Interviewer: The target is a histidine kinase from Planctomycetota, possibly a single domain of it: MTPPSSDSHSRTDDRARDAARHQAAMDEVQGQYEELAELAGSLAHEIKNPLSIIHMNIELLSEDLVEMDTSASRRCLPRVDMVRDQCERMESLLRDFLRYARLRHIDLVSGSLNDQVQQVLSVYQAQADLQKVDLQQYLDPDLPSIRLHSDSLQSALMNLVKNALEAMPDGGQLWARTYSNRNGVCMDLIDTGSGVDDNTVLHMFEPFYSTKDGGSGLGLPTARKIIEAHGGRISVQSELNRGTKFSLQFPVPPRLG

The starting design is a 63-residue minibinder: MDFIDLRDKTADELLAEYRKASGGFEDYVEELRALHDAFEPEEQEPVKNIIRFFAVMFSELNQ

Where do they meet?

Designer: On a mostly helical patch of the target. Its hydrophobic residues include L36, L39, L43, I47, M90, L93 and F97, with F208 on a nearby loop and polar residues such as Q32, E35 and E46 alongside. The binder faces it mainly with helices 3 and 4. Every structure here is computed, and every verdict on binding comes from a predicted interface score rather than a measurement.

Interviewer: The starting design is our incumbent, the best so far. What does the binder mutation M57->F do?

Designer: M57, on helix 4, lies against target I47, M90 and L93. With phenylalanine the score is about level, so methionine stays. The ring keeps I47 and M90 and trades L93 for L94, while binder E60 loses its hydrogen bond to target Q86. Gains and losses may simply cancel.

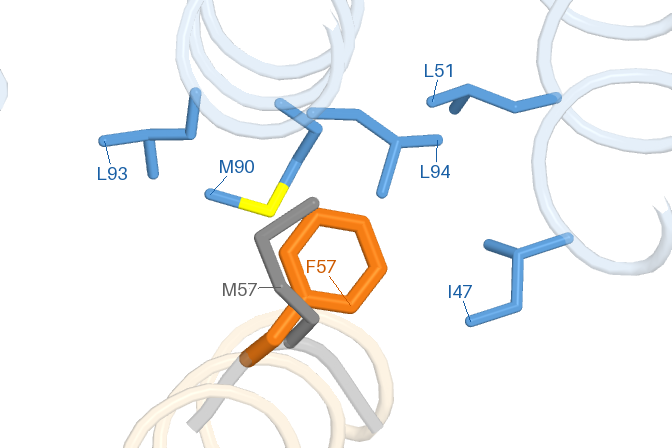
M57->F beside target I47, M90, L93 and L94, with the old side chain gray, the new one orange and target residues blue. The close-ups each come from a single predicted structure, whose polar contacts are dashed; the text goes by what most predictions agree on, which may be fewer bonds.

Interviewer: What about F53->I?

Designer: F53, also on helix 4, touches target L93, L94, F97 and F208. The mutation is predicted to weaken binding and is dropped. The mutant has no reliable placement, so its contacts are unknown. A shorter, branched side chain probably cannot span the target's helix and loop as the ring does.

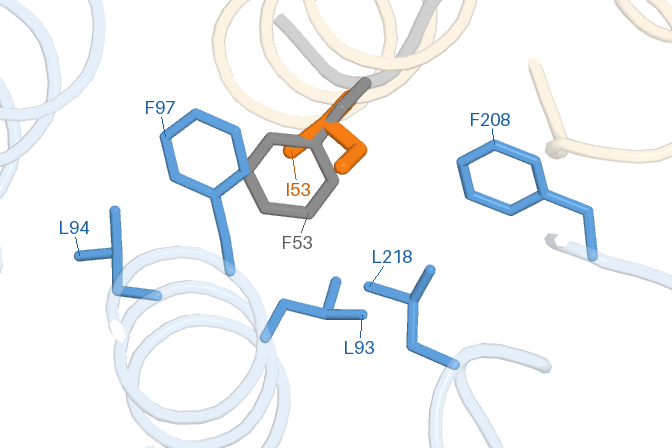
F53->I with target L93, L94, F97 and F208.

Interviewer: And F53->V?

Designer: Valine replaces the same ring among the same hydrophobic partners. This mutant is also inferior by the score, and F53 remains. Its position on the target is again uncertain, but valine is smaller still and would plausibly leave a gap.

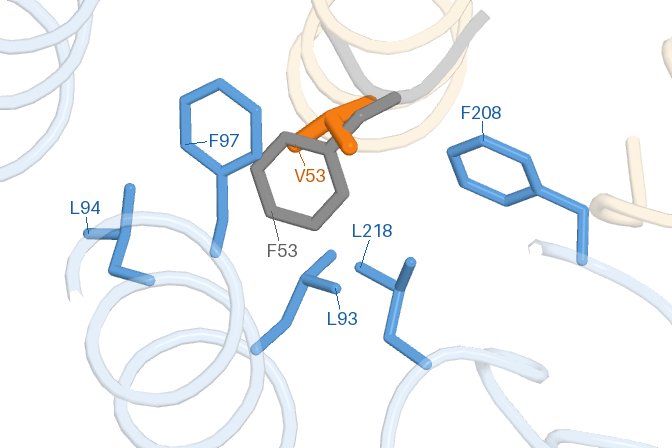
F53->V with target L93, L94, F97 and F208.

Interviewer: How does P46->K fare?

Designer: Binder P46, on helix 4, only grazes target Y33 and L36. Predicted binding is essentially unchanged, and the incumbent stands. The lysine rests against Y33 and hydrogen-bonds to it, perhaps gaining too little to repay the cost of pinning down a flexible side chain.

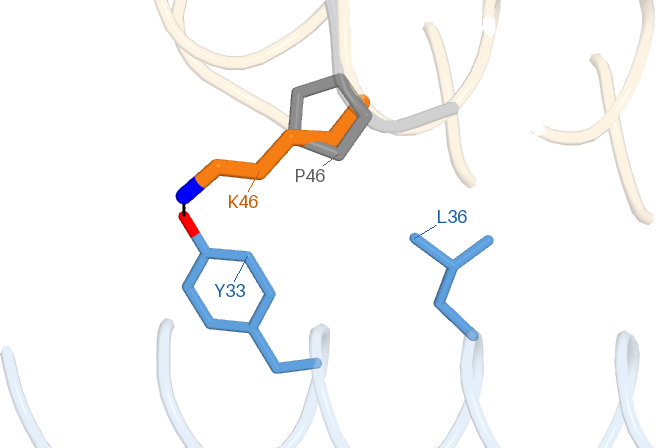
P46->K with target Y33 and L36.

Interviewer: What happens with Y28->E?

Designer: Y28, on helix 3, contacts target L39, S42, L43 and E46, with a hydrogen bond to that glutamate. The modelled interface deteriorates, so tyrosine is kept. No dependable pose emerges, though the likely trouble is losing a broad ring while putting a negative charge near target E46.

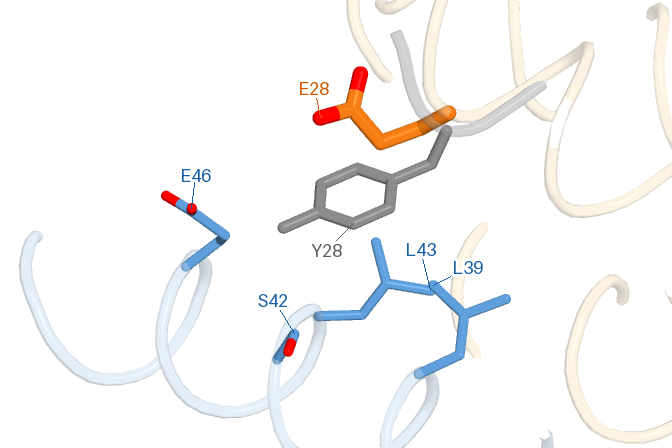
Y28->E laid onto the earlier design's pose, with target L39, S42, L43 and E46.

Interviewer: And A34->R?

Designer: A34, on helix 3, has no consistent contact with the target. The modelled interface improves, and this mutant becomes the incumbent. R34 forms a salt bridge with target E35. Its long, positively charged side chain apparently reaches a partner that alanine cannot, without disturbing the existing packing.

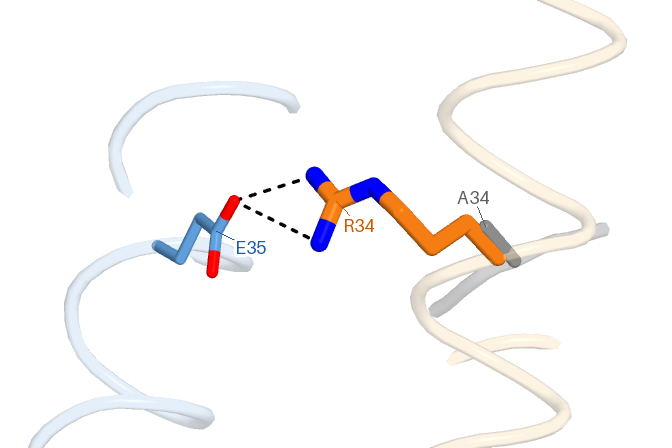
A34->R with target E35.

Interviewer: What does P46->E do on that background?

Designer: The proline still only brushes target Y33 and L36. Glutamate is predicted to strengthen binding, so it joins R34 in the incumbent. It makes salt bridges with target R104 and K225 and a hydrogen bond to Y100, although binder E43 loses its hydrogen bond to target Y33. Since lysine makes no difference here, the benefit probably comes from negative charge meeting basic partners.

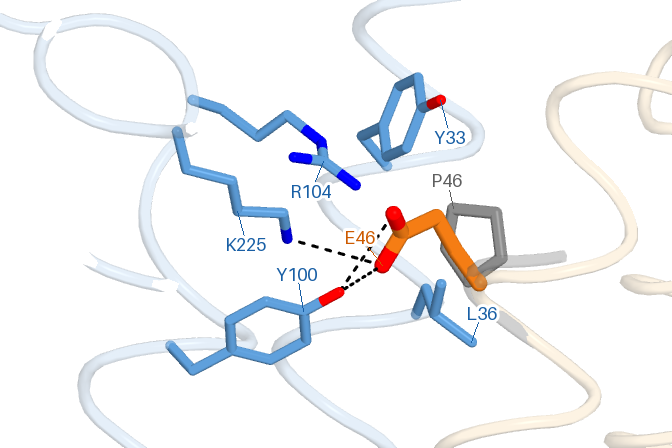
P46->E with target Y33, L36, Y100, R104 and K225.

Interviewer: How about F3->L?

Designer: F3, on helix 1, leans against target F208. By the score the mutant is inferior, and it is set aside. Leucine still touches F208, so the contacts alone do not explain this. Two aromatic rings may fit together better than a ring and a branched chain.

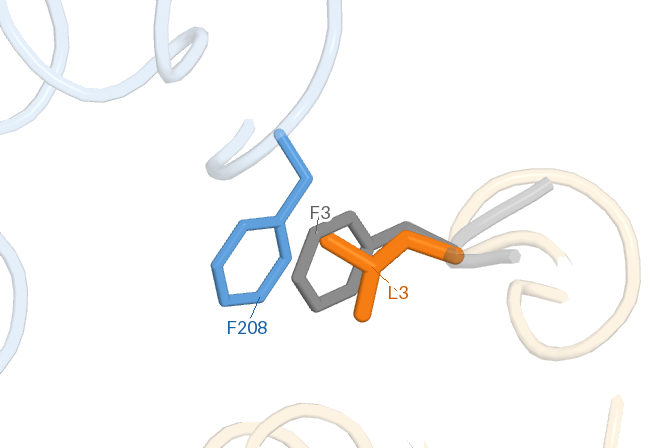
F3->L with target F208.

Interviewer: What comes of L35->R?

Designer: Binder L35, on helix 3, sits against target E35 and L36. The modelled interface deteriorates sharply, and leucine stays. The arginine touches target L39 and forms a salt bridge with E35, but it leaves L36, and binder R34 loses its own bridge to E35. The mutant seems to give up hydrophobic packing merely to move a salt bridge from one residue to its neighbour.

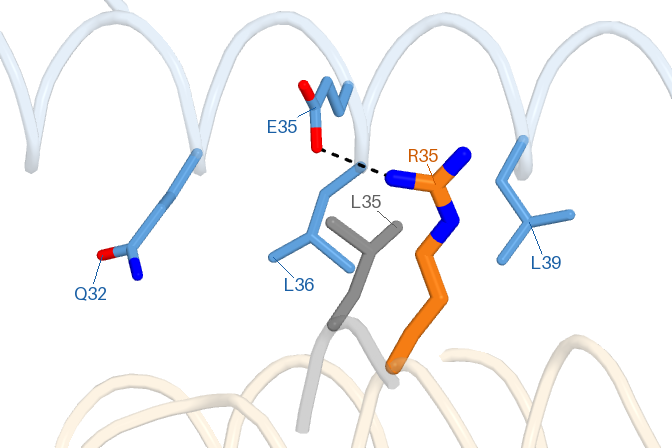
L35->R with target Q32, E35, L36 and L39.

Interviewer: And A38->Q?

Designer: A38, on helix 3, makes only glancing contact with target Q32 in the incumbent. The score hardly moves, so alanine is retained. Glutamine engages Q32 just as faintly, suggesting that its extra length finds little to hold.

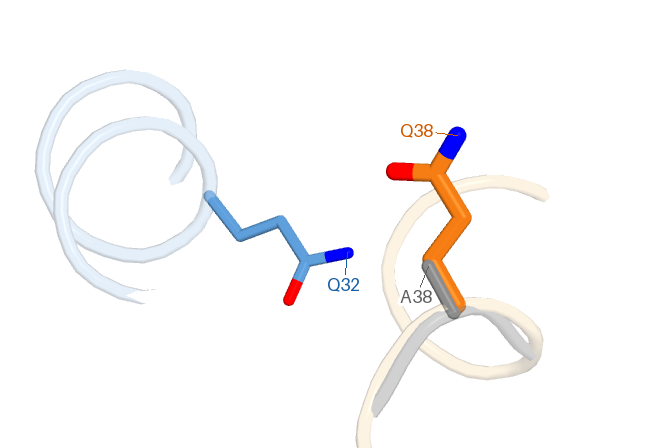
A38->Q with target Q32.

Interviewer: What about A38->N?

Designer: This replaces the same alanine at the fringe of target Q32. The result is roughly a tie, leaving the incumbent in place. Asparagine also just skims Q32, and binder Y28 loses its hydrogen bond to target E46. Position 38 may be too peripheral for either amide to matter.

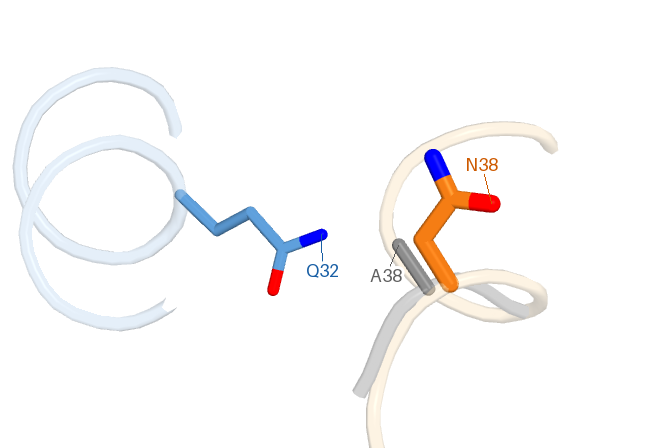
A38->N with target Q32.

Interviewer: How does V47->L fare?

Designer: Binder V47, on helix 4, nestles against target L36. Leucine is predicted to weaken binding greatly and is not carried forward. It still touches L36, but binder Y28 and E31 lose contact with target L39, while binder E40 and E43 pick up target Q32. That pattern suggests the extra bulk shifts the binder and loosens helix 3 from the target.

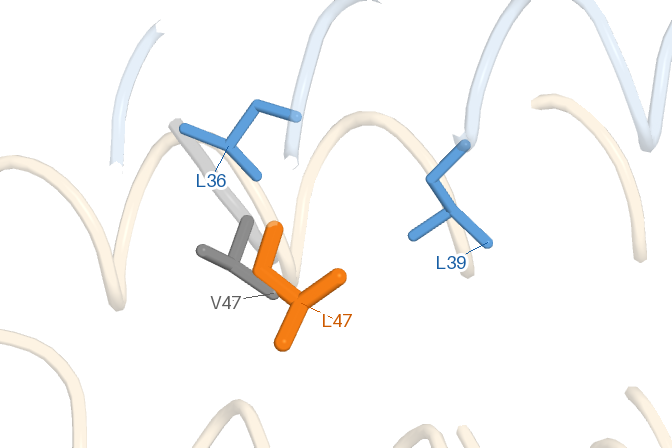
V47->L with target L36 and L39.

Interviewer: What does E43->W do?

Designer: Binder E43, on helix 4, rests on target Y33. The mutant scores as inferior, so glutamate remains. Tryptophan touches the same tyrosine and gains no other partner. The contacts offer no clear cause, though a large nonpolar ring may be poorly suited to this edge of the site.

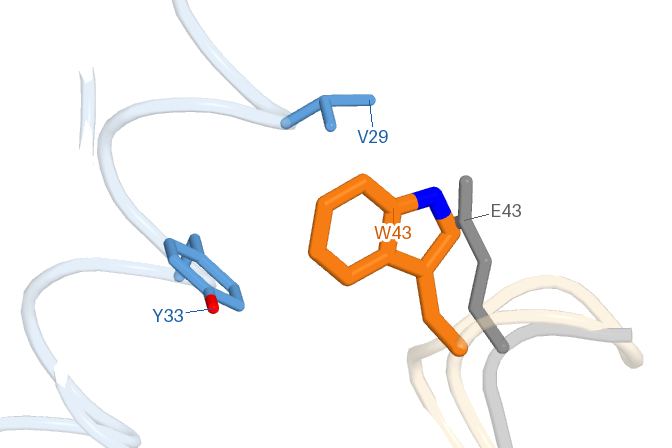
E43->W with target V29 and Y33.

Interviewer: And E46->W in the binder?

Designer: That glutamate pairs with target R104 and K225 and hydrogen-bonds to Y100. Replacing it makes the modelled interface deteriorate, and the incumbent holds. Tryptophan spreads over target Y33, L36, Y100 and A101, but the salt bridges vanish, and binder Y28 loses packing against target S42 and E46. Complementary charge appears to be worth more here than added hydrophobic surface.

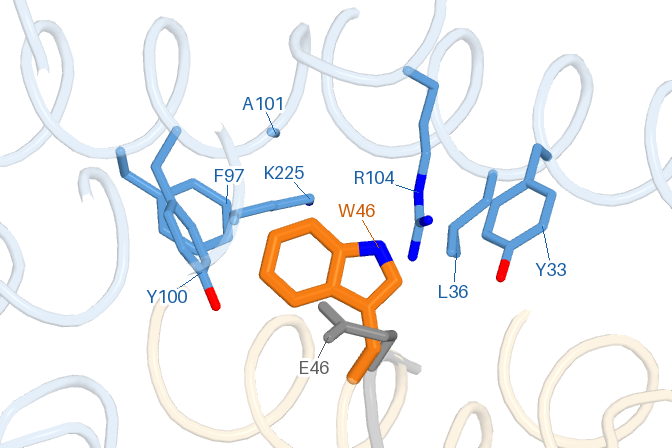
Binder E46->W with target Y33, L36, Y100, A101, R104 and K225.

Interviewer: What happens with N49->Y?

Designer: N49, on helix 4, meets the target loop at P207 and F208. A large weakening of binding is predicted, so asparagine stays. The mutant cannot be placed with confidence, and any explanation is tentative. Tyrosine may be too big for the space beside the loop.

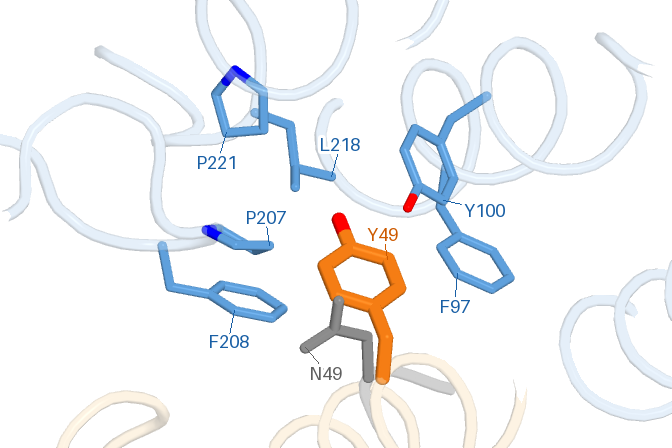
N49->Y with target F97, Y100, P207 and F208.

Interviewer: How about F53->L?

Designer: F53 still bridges target L93, L94, F97 and F208. The mutant is far inferior by the score and is discarded. Leucine keeps L93, F97 and F208 but loses L94, which binder M57 now touches. Taken with isoleucine and valine, this suggests that hydrophobicity alone is insufficient and that the ring's size and flatness matter.

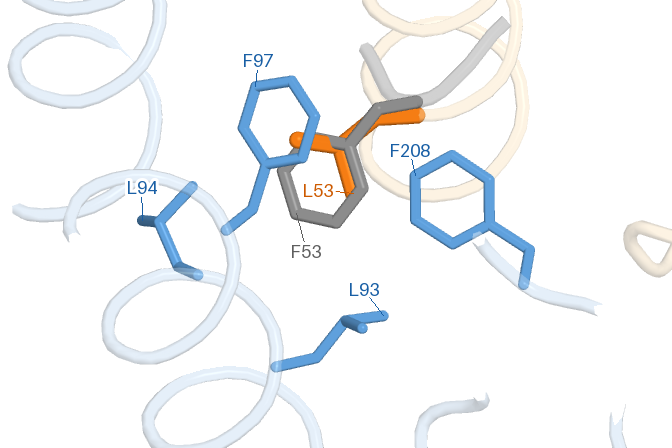
F53->L with target L93, L94, F97 and F208.

Interviewer: What comes of Y18->F?

Designer: Y18, on helix 2, touches target L43. The modelled interface improves greatly, and F18 enters the incumbent. The ring still meets L43. Elsewhere, binder Y28 gains a hydrogen bond to target S42 and binder E43 regains one to target Y33, while binder E46 loses its bond to target Y100. Removing a hydroxyl from hydrophobic surroundings may let the binder settle better, though these modest changes do not fully explain so large an effect.

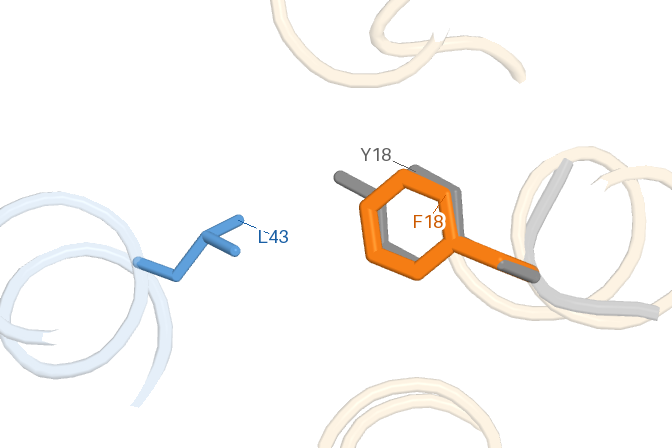
Y18->F with target L43.

Interviewer: And F3->W?

Designer: F3 has target F208 as its partner. Tryptophan is predicted to weaken binding, so phenylalanine is kept. The larger ring still contacts F208, but binder N49 no longer does. With leucine also inferior, the position seems to need a particular size and shape.

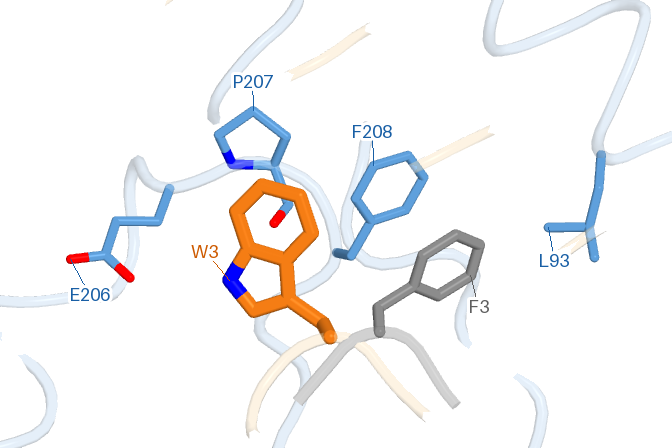
F3->W with target L93, E206, P207 and F208.

Interviewer: Which design is best overall?

Designer: The one carrying Y18->F, A34->R and P46->E. It is far superior to the start by the score, and its interface is predicted with confidence. Its sequence is: MDFIDLRDKTADELLAEFRKASGGFEDYVEELRRLHDAFEPEEQEEVKNIIRFFAVMFSELNQ

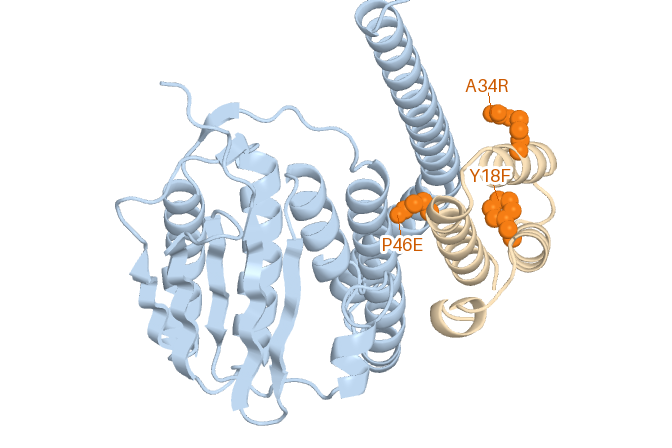
The whole final complex, with the target pale blue, the binder pale orange and the side chains that differ from the start as orange spheres.

Interviewer: So what does this target want from a binder?

Designer: The predictions favor a closely fitted hydrophobic centre. On helix 4, phenylalanine at 53 spans target L93, L94, F97 and F208, and a compact valine at 47 meets target L36. Binder I50, F54, M57, F58 and L61 extend that surface, though of these only M57 is varied. On helix 3, the preferred residues are tyrosine at 28, which combines packing with hydrogen bonds, and leucine at 35. Phenylalanine is favored at 18, against target L43, and at 3, against target F208.

Around that centre, they favor charges that complement the target: arginine at 34 for target E35, and glutamate at 46 for the basic patch around target K225. Glutamate is also preferred to tryptophan at binder position 43, while position 38 accepts alanine or either amide about equally.

The predictions argue against aliphatic replacements for binder F53, extra bulk at 3, 47 or 49, and trading the packing at 28 or 35 for a charge. They also caution against judging a mutation by its new contacts alone, since those can come at the expense of others across the interface.